# Designing a minibinder against a sulfurtransferase

The target is a sulfurtransferase from Alphaproteobacteria.

Target sequence: MSLIYADDLAPDAALKCLLEDSSTYLIDVRTKAETIFVGVPQLSNLENGVDLSEKYCLIEWQLFPSMQTNDSFIDELSARLDKWRSHDGVEAADRVLLFLCRSGVRSAYAADVATKMGCNKSYNISGGFEGDVNDGGHRSHLSGWKFTGLPWSQ

Starting binder, a helical protein of 89 residues: SKEMKLFKRLVKILFKKMKKMIKKGVSAEEIVDVVKKDLKKESLRLQMNVIMQLVVELQEDPEVDREVYREILKLFDAEEDELEARANQ

Modelled complex:
């Protein structure tokens, strides 16, 4: 079965969406360990003093170290959607969600699940945070948030 | 599974040990050396997994001093890189 979600977006297009639409959220679906050891998108101290750090959240798609699917993913996303709607009044069908993982695989599955929950504007960030492994066994040389040169921190 | 059960036990035991050492004012370098010694006999993958999870546990624990956490993270980040290089040989 093919995955169903709005589209893949390049990392720079995803950042542009965050900058232009105040109701958009970036959902990192990596493990907590990955965020610590690899880093996260830096959404604070952007150009002109823009701070979008509250638009980032972590909802793990798979659990470290077994990498079993997180059975609570839907419940966690639903709780975030309820909180966000209470804040800005935007319904799930009208909210843009940008899903990010390591290379774009886990986040595609997460975007599909969100779409099935009624989040019709769910996007997968192509290449993820680190991108694909090159011929030398190293990431961030072909694709991803880091390769694109977008701000990130550890 | 047997590996998961061992992982969980090691994380639990070592995190408790680390917290005791932190409370006693033991240096981050010495704390990391003790953990590395206690994990030395385990597979490289288990060592990496336990170290990574210990950092997660330390970050999430409000009782852990943030400067001590950052010192430990720096040392464990270096150790994880070394173990990863060895595991890929």
């Amino acid at each position: 079965m093919s995955l169903i979600y709005a589209d893949d977006l390049a990392p720079d297009a995803a950042l542009k969406c965050l900058l232009e639409d105040s109701s958009t959220y970036l959902i990192d679906v990596r493990t907590k360990a990955e965020t610590i050891f690899v880093g996260v998108p830096q959404l604070s101290n952007l150009e002109n003093g823009v701070d979008l750090s509250e638009k980032y959240c972590l909802i793990e798609w798979q659990l470290f170290p077994s990498m079993q699917t997180n059975d609570s993913f839907i419940d966690e996303l639903s709780a975030r959607l309820d909180k966000w709607r209470s804040h800005d009044g935007v319904e799930a069908a009208d909210r843009v969600l940008l899903f990010l993982c390591r290379s774009g695989v886990r986040s595609a599955y997460a975007a599909d699940v969100a779409t099935k929950m009624g989040c019709n504007k769910s996007y997968n960030i192509s290449g993820g945070f680190e991108g694909d492994v090159n011929d030398g066994g190293h990431r961030s040389h072909l694709s991803g948030w880091k390769f694109t040169g977008l701000p990130w921190s550890q | 599974s047997k590996e998961m059960k061992l992982f969980k036990r090691l994380v639990k035991i070592l995190f408790k040990k680390m917290k005791k050492m932190i409370k006693k004012g033991v240096s981050a370098e010495e704390i990391v050396d003790v953990v590395k010694k206690d994990l030395k006999k385990e597979s490289l993958r288990l060592q990496m997994n336990v170290i990574m999870q210990l950092v997660v546990e330390l970050q999430e624990d409000p009782e852990v001093d943030r400067e001590v956490y950052r010192e430990i993270l720096k040392l464990f980040d270096a150790e994880e890189d070394e173990l990863e290089a060895r595991a890929n040989q």

The site on the target includes a helix bearing A33, I36 and F37, a loop running from F64 to S66, and a more polar region around R102 and residues 133 to 139. At the start, binder helices 1 and 3 meet the F64 loop, while helices 3 and 4 lie against the F37 helix.

Every structure and binding outcome here comes from computation, not experiment. Each mutant is made from the running best, initially the starting binder, and compared with it.

Mutant 1. M52P and E60Q both fall in binder helix 3, where M52 rests against target A33, F37 and F64, and E60 grazes target K32. The binder bearing them is predicted to stick far worse than the running best. No reliable bound structure emerges. Proline removes a long hydrophobic side chain and tends to break helices, making it the likelier cause, though the pair is not separated.

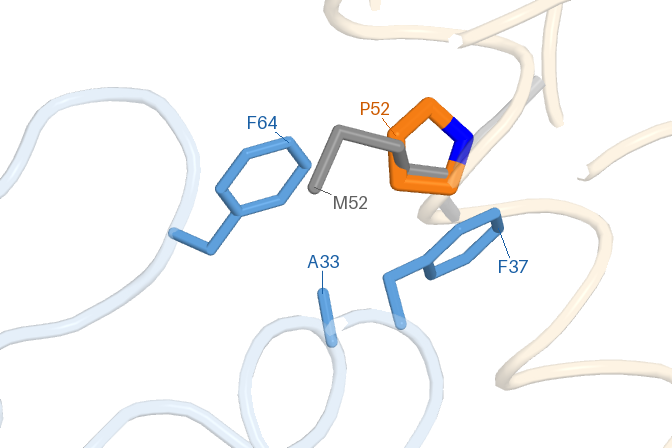
Binder M52P, laid onto the earlier design's pose, near target A33, F37 and F64, with the old side chain gray, the new one orange and target residues blue. Only one of the repeated predictions is pictured each time, with dashes for its possible hydrogen bonds; some don't hold up in repeat predictions, and the text doesn't count them.

Mutant 2. E80Y replaces a glutamate in binder helix 4 that only brushes target F37. In this binder, E80Y greatly boosts predicted binding and is carried forward. Y80 lies against F37, and an aromatic ring probably suits that nonpolar surface better than a carboxylate does. The interface also shifts: binder I51 gains contact with target F37, M52 with E34, and Q53 with F64, while binder N49 loses target P65, V55 loses I36, and V56 loses K32.

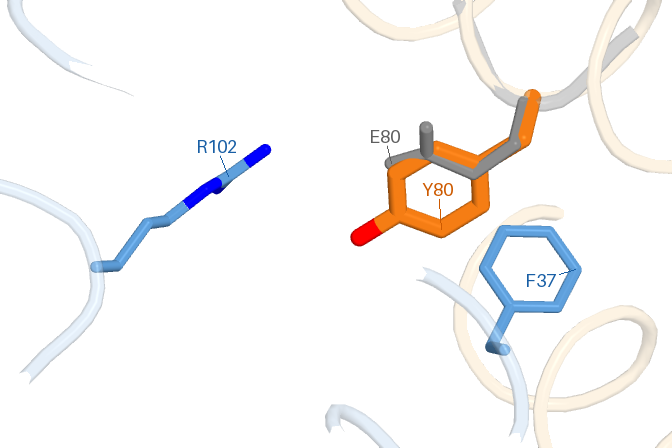
Binder E80Y near target F37 and R102, with the old binder laid onto the new pose.

Mutant 3. N49A shortens a residue in binder helix 3 that leans on target F64. With N49A, the modelled hold on the target loosens sharply. The binder has no dependable placement. Alanine may be too small to support this end of the interface, a reminder that polar side chains can contribute to packing.

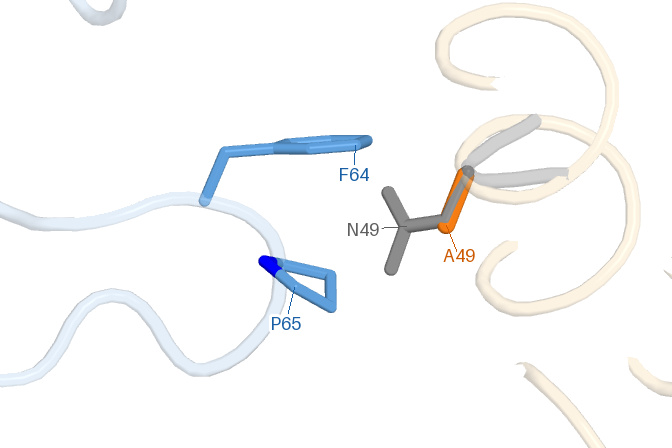
Binder N49A, laid onto the earlier design's pose, near target F64 and P65.

Mutant 4. N88Y alters the end of binder helix 4, where N88 touches target V133 and hydrogen-bonds to the backbone of G137. This mutant's affinity is estimated to be far lower than that of the running best. Y88 contacts V133 and G137, and binder L73 gains target F37, but the hydrogen bond disappears. The loop's exposed backbone seems to favor a compact polar partner over a bulky ring.

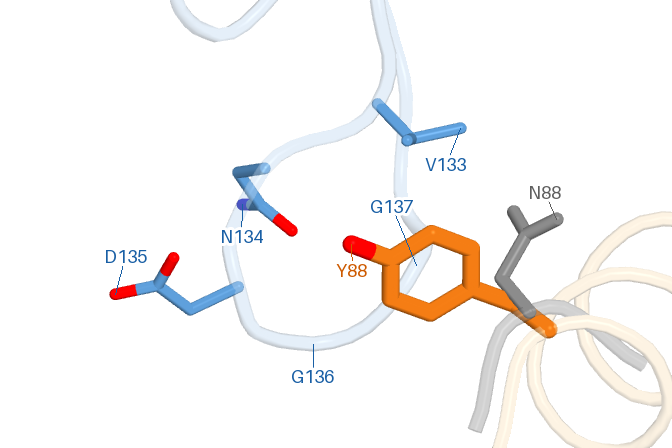
Binder N88Y beside target V133, N134, D135, G136 and G137.

Mutant 5. N49A is paired with D77S; binder N49 contacts target F64, and D77, in helix 4, just reaches F37. The binder bearing both is predicted to stick worse than the running best. A49 still meets F64, and S77 still skims F37. The loss is milder than with N49A alone, and the contacts do not explain why.

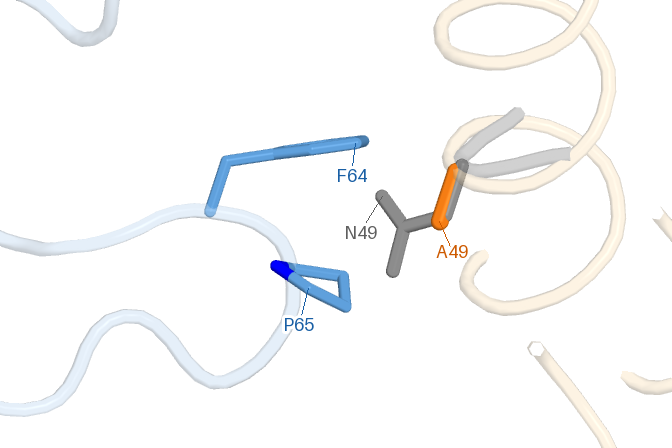
Binder N49A beside target F64 and P65.

Mutant 6. N49A is combined with Q89R, changing the binder's contact with target F64 and its last residue, which hydrogen-bonds to the backbone of target G136. Together they greatly reduce predicted binding. No trustworthy complex forms in the model. N49A does this alone, so little can be inferred about arginine at 89.

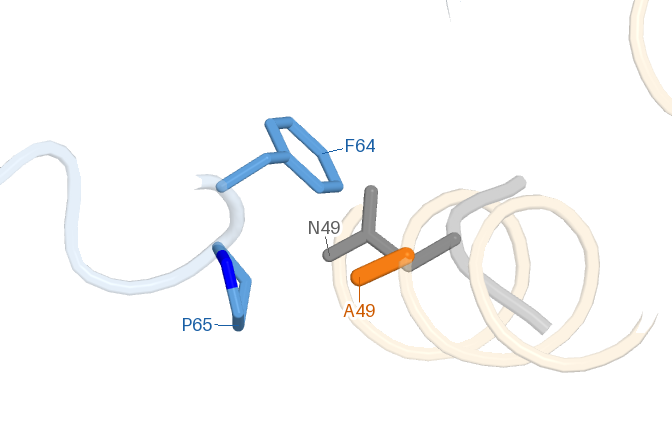
Binder N49A near target F64 and P65.

Mutant 7. Q59H changes a residue in binder helix 3 that sits against target I36, while A78K changes one in helix 4 with no lasting target contact. With both, the modelled hold tightens, and this mutant becomes the running best. H59 stays on I36, and K78 makes no stable contact. Binder L73 gains target F37, while binder M4 loses S66. The histidine ring may cover I36 better, or lysine may act indirectly through charge; neither can be credited alone.

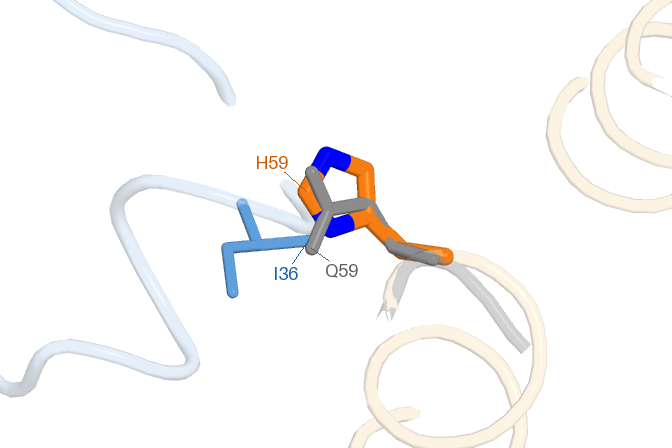
Binder Q59H beside target I36.

Mutant 8. N49A is joined by A85P. Binder N49 now touches target F64 and P65, and A85, in helix 4, nestles against target G137 and H138. Affinity is estimated to be far lower than that of the running best. The binder cannot be placed with confidence. Proline could distort helix 4, but N49A may account for the loss by itself.

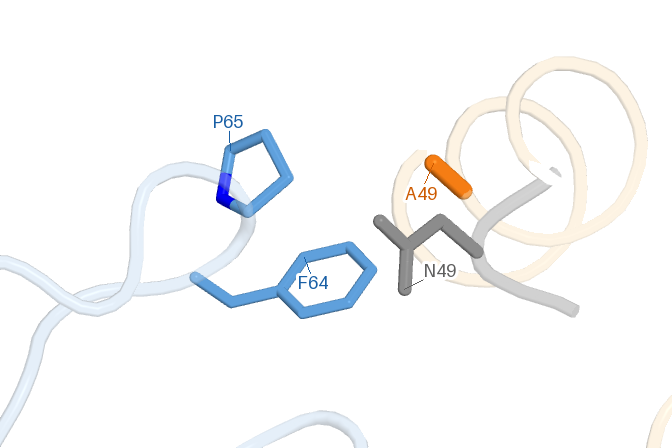
Binder N49A next to target F64 and P65.

Mutant 9. D81Q and E84W replace acidic residues in binder helix 4. D81 contacts and hydrogen-bonds to target H138, and E84 forms salt bridges with target R102 and R139. The binder bearing these replacements is predicted to stick far worse than the running best. Q81 has no persistent partner, and W84 only grazes V133 and G137. Binder A85 also loses G137 and H138, and M52 loses E34. Removing negative charge opposite a basic patch is a plausible cause, although the replacements cannot be judged separately.

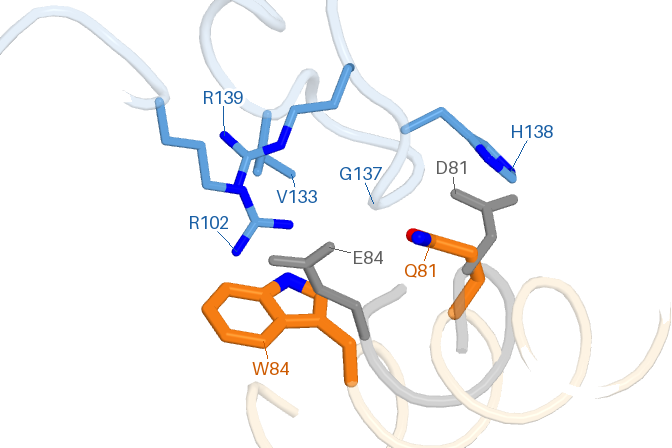
Binder E84W and D81Q near target R102, V133, G137, H138 and R139.

Mutant 10. N49S and Q53E sit a turn apart in binder helix 3, where N49 touches target F64 and P65, and Q53 touches F64. In this binder, they greatly reduce predicted binding. Both new residues reach F64 and binder M4 regains target S66, but position 49 loses P65. Serine, like alanine, may be too short, and a charge beside the phenylalanine ring may add to the cost.

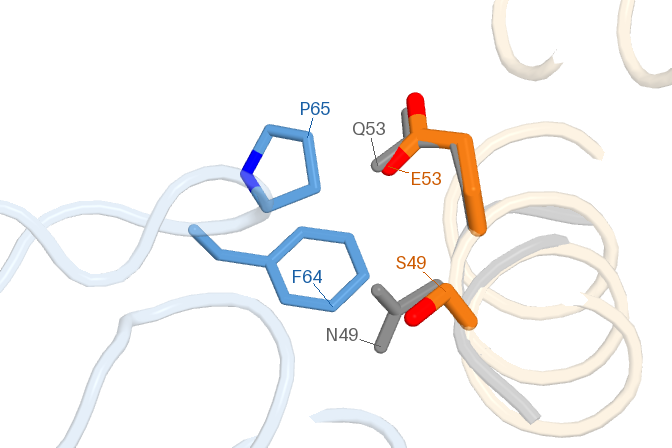
Binder N49S and Q53E beside target F64 and P65.

Mutant 11. V55I enlarges a binder helix 3 residue lying on target F37, and E84D shortens the acid paired with target R102 and R139. With these replacements, the modelled hold tightens, and both are carried forward. I55 remains on F37, and D84 keeps the salt bridges. Isoleucine may fill the space more fully, or the less flexible aspartate may fix its charge in place more readily; the gain belongs to the pair.

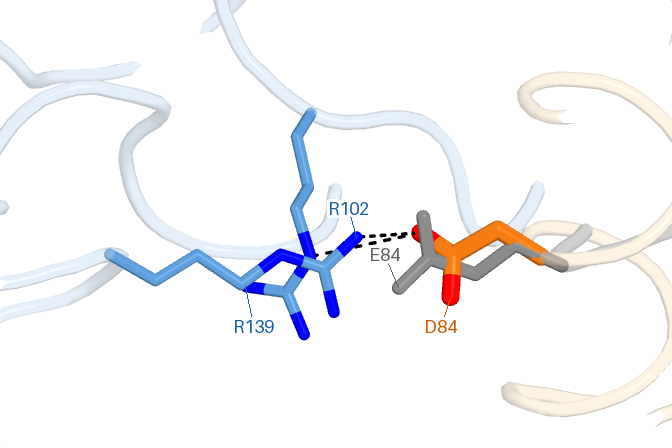
Binder E84D facing target R102 and R139.

Mutant 12. Y69K and E82Y lie in binder helix 4, where Y69 brushes target I36 and E82 brushes H138. This mutant's affinity is estimated to be far lower than that of the running best. No convincing bound arrangement appears. Such slight contacts do not explain the loss, though the replacements might disturb the binder's own fold.

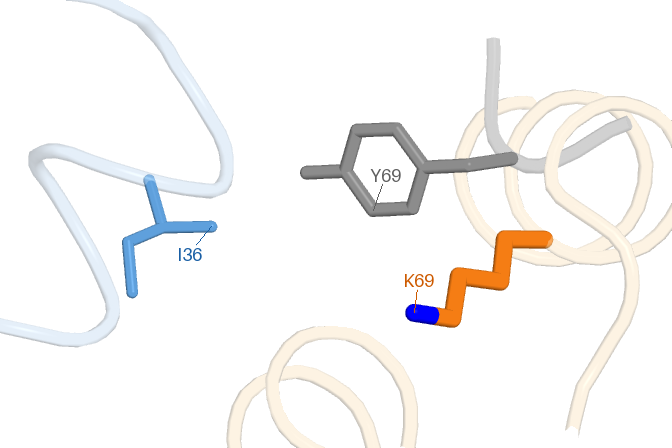
Binder Y69K near target I36.

Mutant 13. H59Y enlarges the binder ring that rests on target I36. The binder bearing H59Y is predicted to stick about as well as the running best, which keeps its histidine. Y59 also rests on I36, suggesting that either ring covers this side chain adequately.

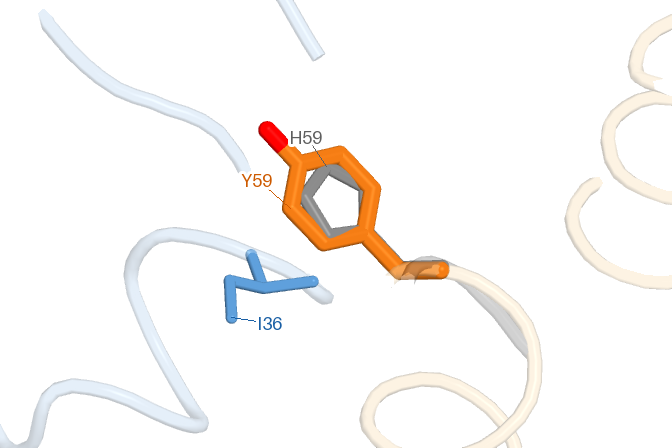
Binder H59Y beside target I36.

Mutant 14. V56K and N88M affect separate parts of the interface. Binder V56 fits against target A33 and I36, while N88 touches target V133 and G137 and hydrogen-bonds to the G137 backbone. Together the replacements greatly reduce predicted binding. The model gives no reliable complex. Either could be responsible: lysine brings charge to a hydrophobic spot near target K32, and the methionine side chain cannot donate the hydrogen bond.

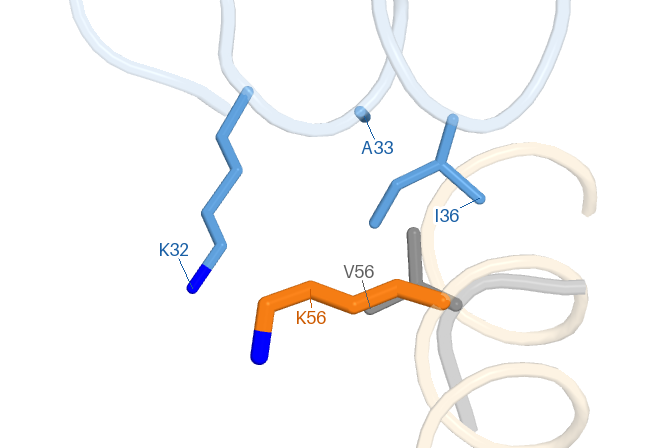
Binder V56K near target K32, A33 and I36.

Mutant 15. I51M replaces a branched residue in binder helix 3 that contacts target F37. With I51M, the modelled hold is essentially unchanged, and the running best retains isoleucine. M51 only skims F37, so close packing from this position is probably dispensable.

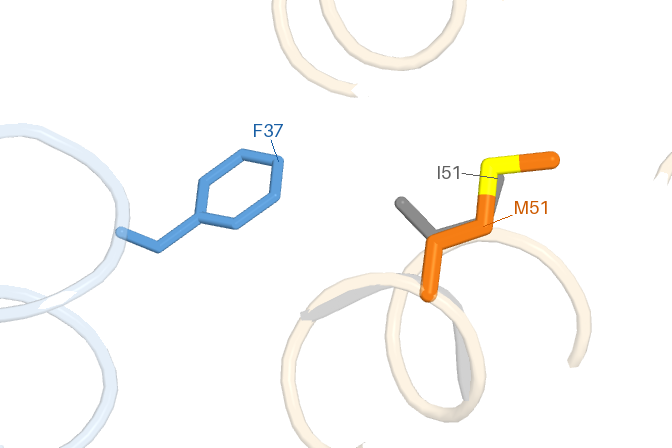
Binder I51M beside target F37.

Mutant 16. Y80L swaps the binder tyrosine lying against target F37 for an aliphatic residue. This mutant's affinity is estimated to be far lower than that of the running best. No dependable placement is found. Since both glutamate and leucine fare much worse than tyrosine here, hydrophobicity alone seems insufficient; the ring's shape, reach or hydroxyl may matter.

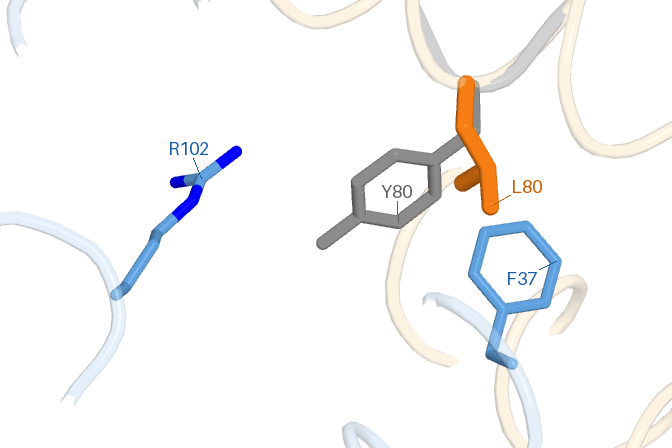
Binder Y80L, laid onto the earlier design's pose, near target F37 and R102.

The overall best is mutant 11, carrying V55I, Q59H, A78K, E80Y and E84D. It has a confidently modelled interface and is predicted to bind far better than the starting binder.

Final sequence: SKEMKLFKRLVKILFKKMKKMIKKGVSAEEIVDVVKKDLKKESLRLQMNVIMQLIVELHEDPEVDREVYREILKLFDKEYDELDARANQ

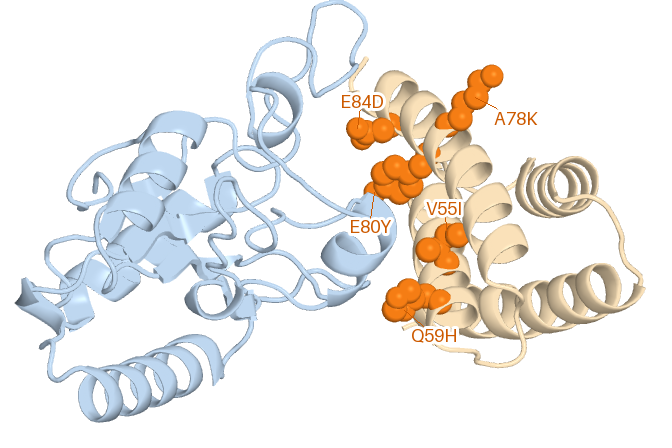
The whole final complex, with the target pale blue, the binder pale orange and side chains that differ from the start shown as orange spheres.

The predictions favor a binder that surrounds target F37 with hydrophobic and aromatic side chains. Tyrosine at binder position 80 gives the clearest gain, and I51, M52, I55, L73 and F76 complete the cluster, with 51 also accepting methionine. Target I36 is covered by binder V56 and by histidine or tyrosine at 59. At target F64 and P65, the models favor asparagine at binder position 49 over smaller residues, with binder M4, F7 and Q53 alongside.

On the polar side, the predictions favor an acid at binder position 84 facing target R102 and R139, with binder D81 hydrogen-bonding to H138. Binder N88 and Q89 bond to the backbone of target G137 and G136, and binder R70 to that of Q154. The models disfavor shrinking position 49, leucine or glutamate at 80, and tyrosine at 88. On the weaker evidence of paired replacements, they also argue against proline in the contacting helices, new charges against hydrophobic surfaces, and removal of the acids facing the basic patch.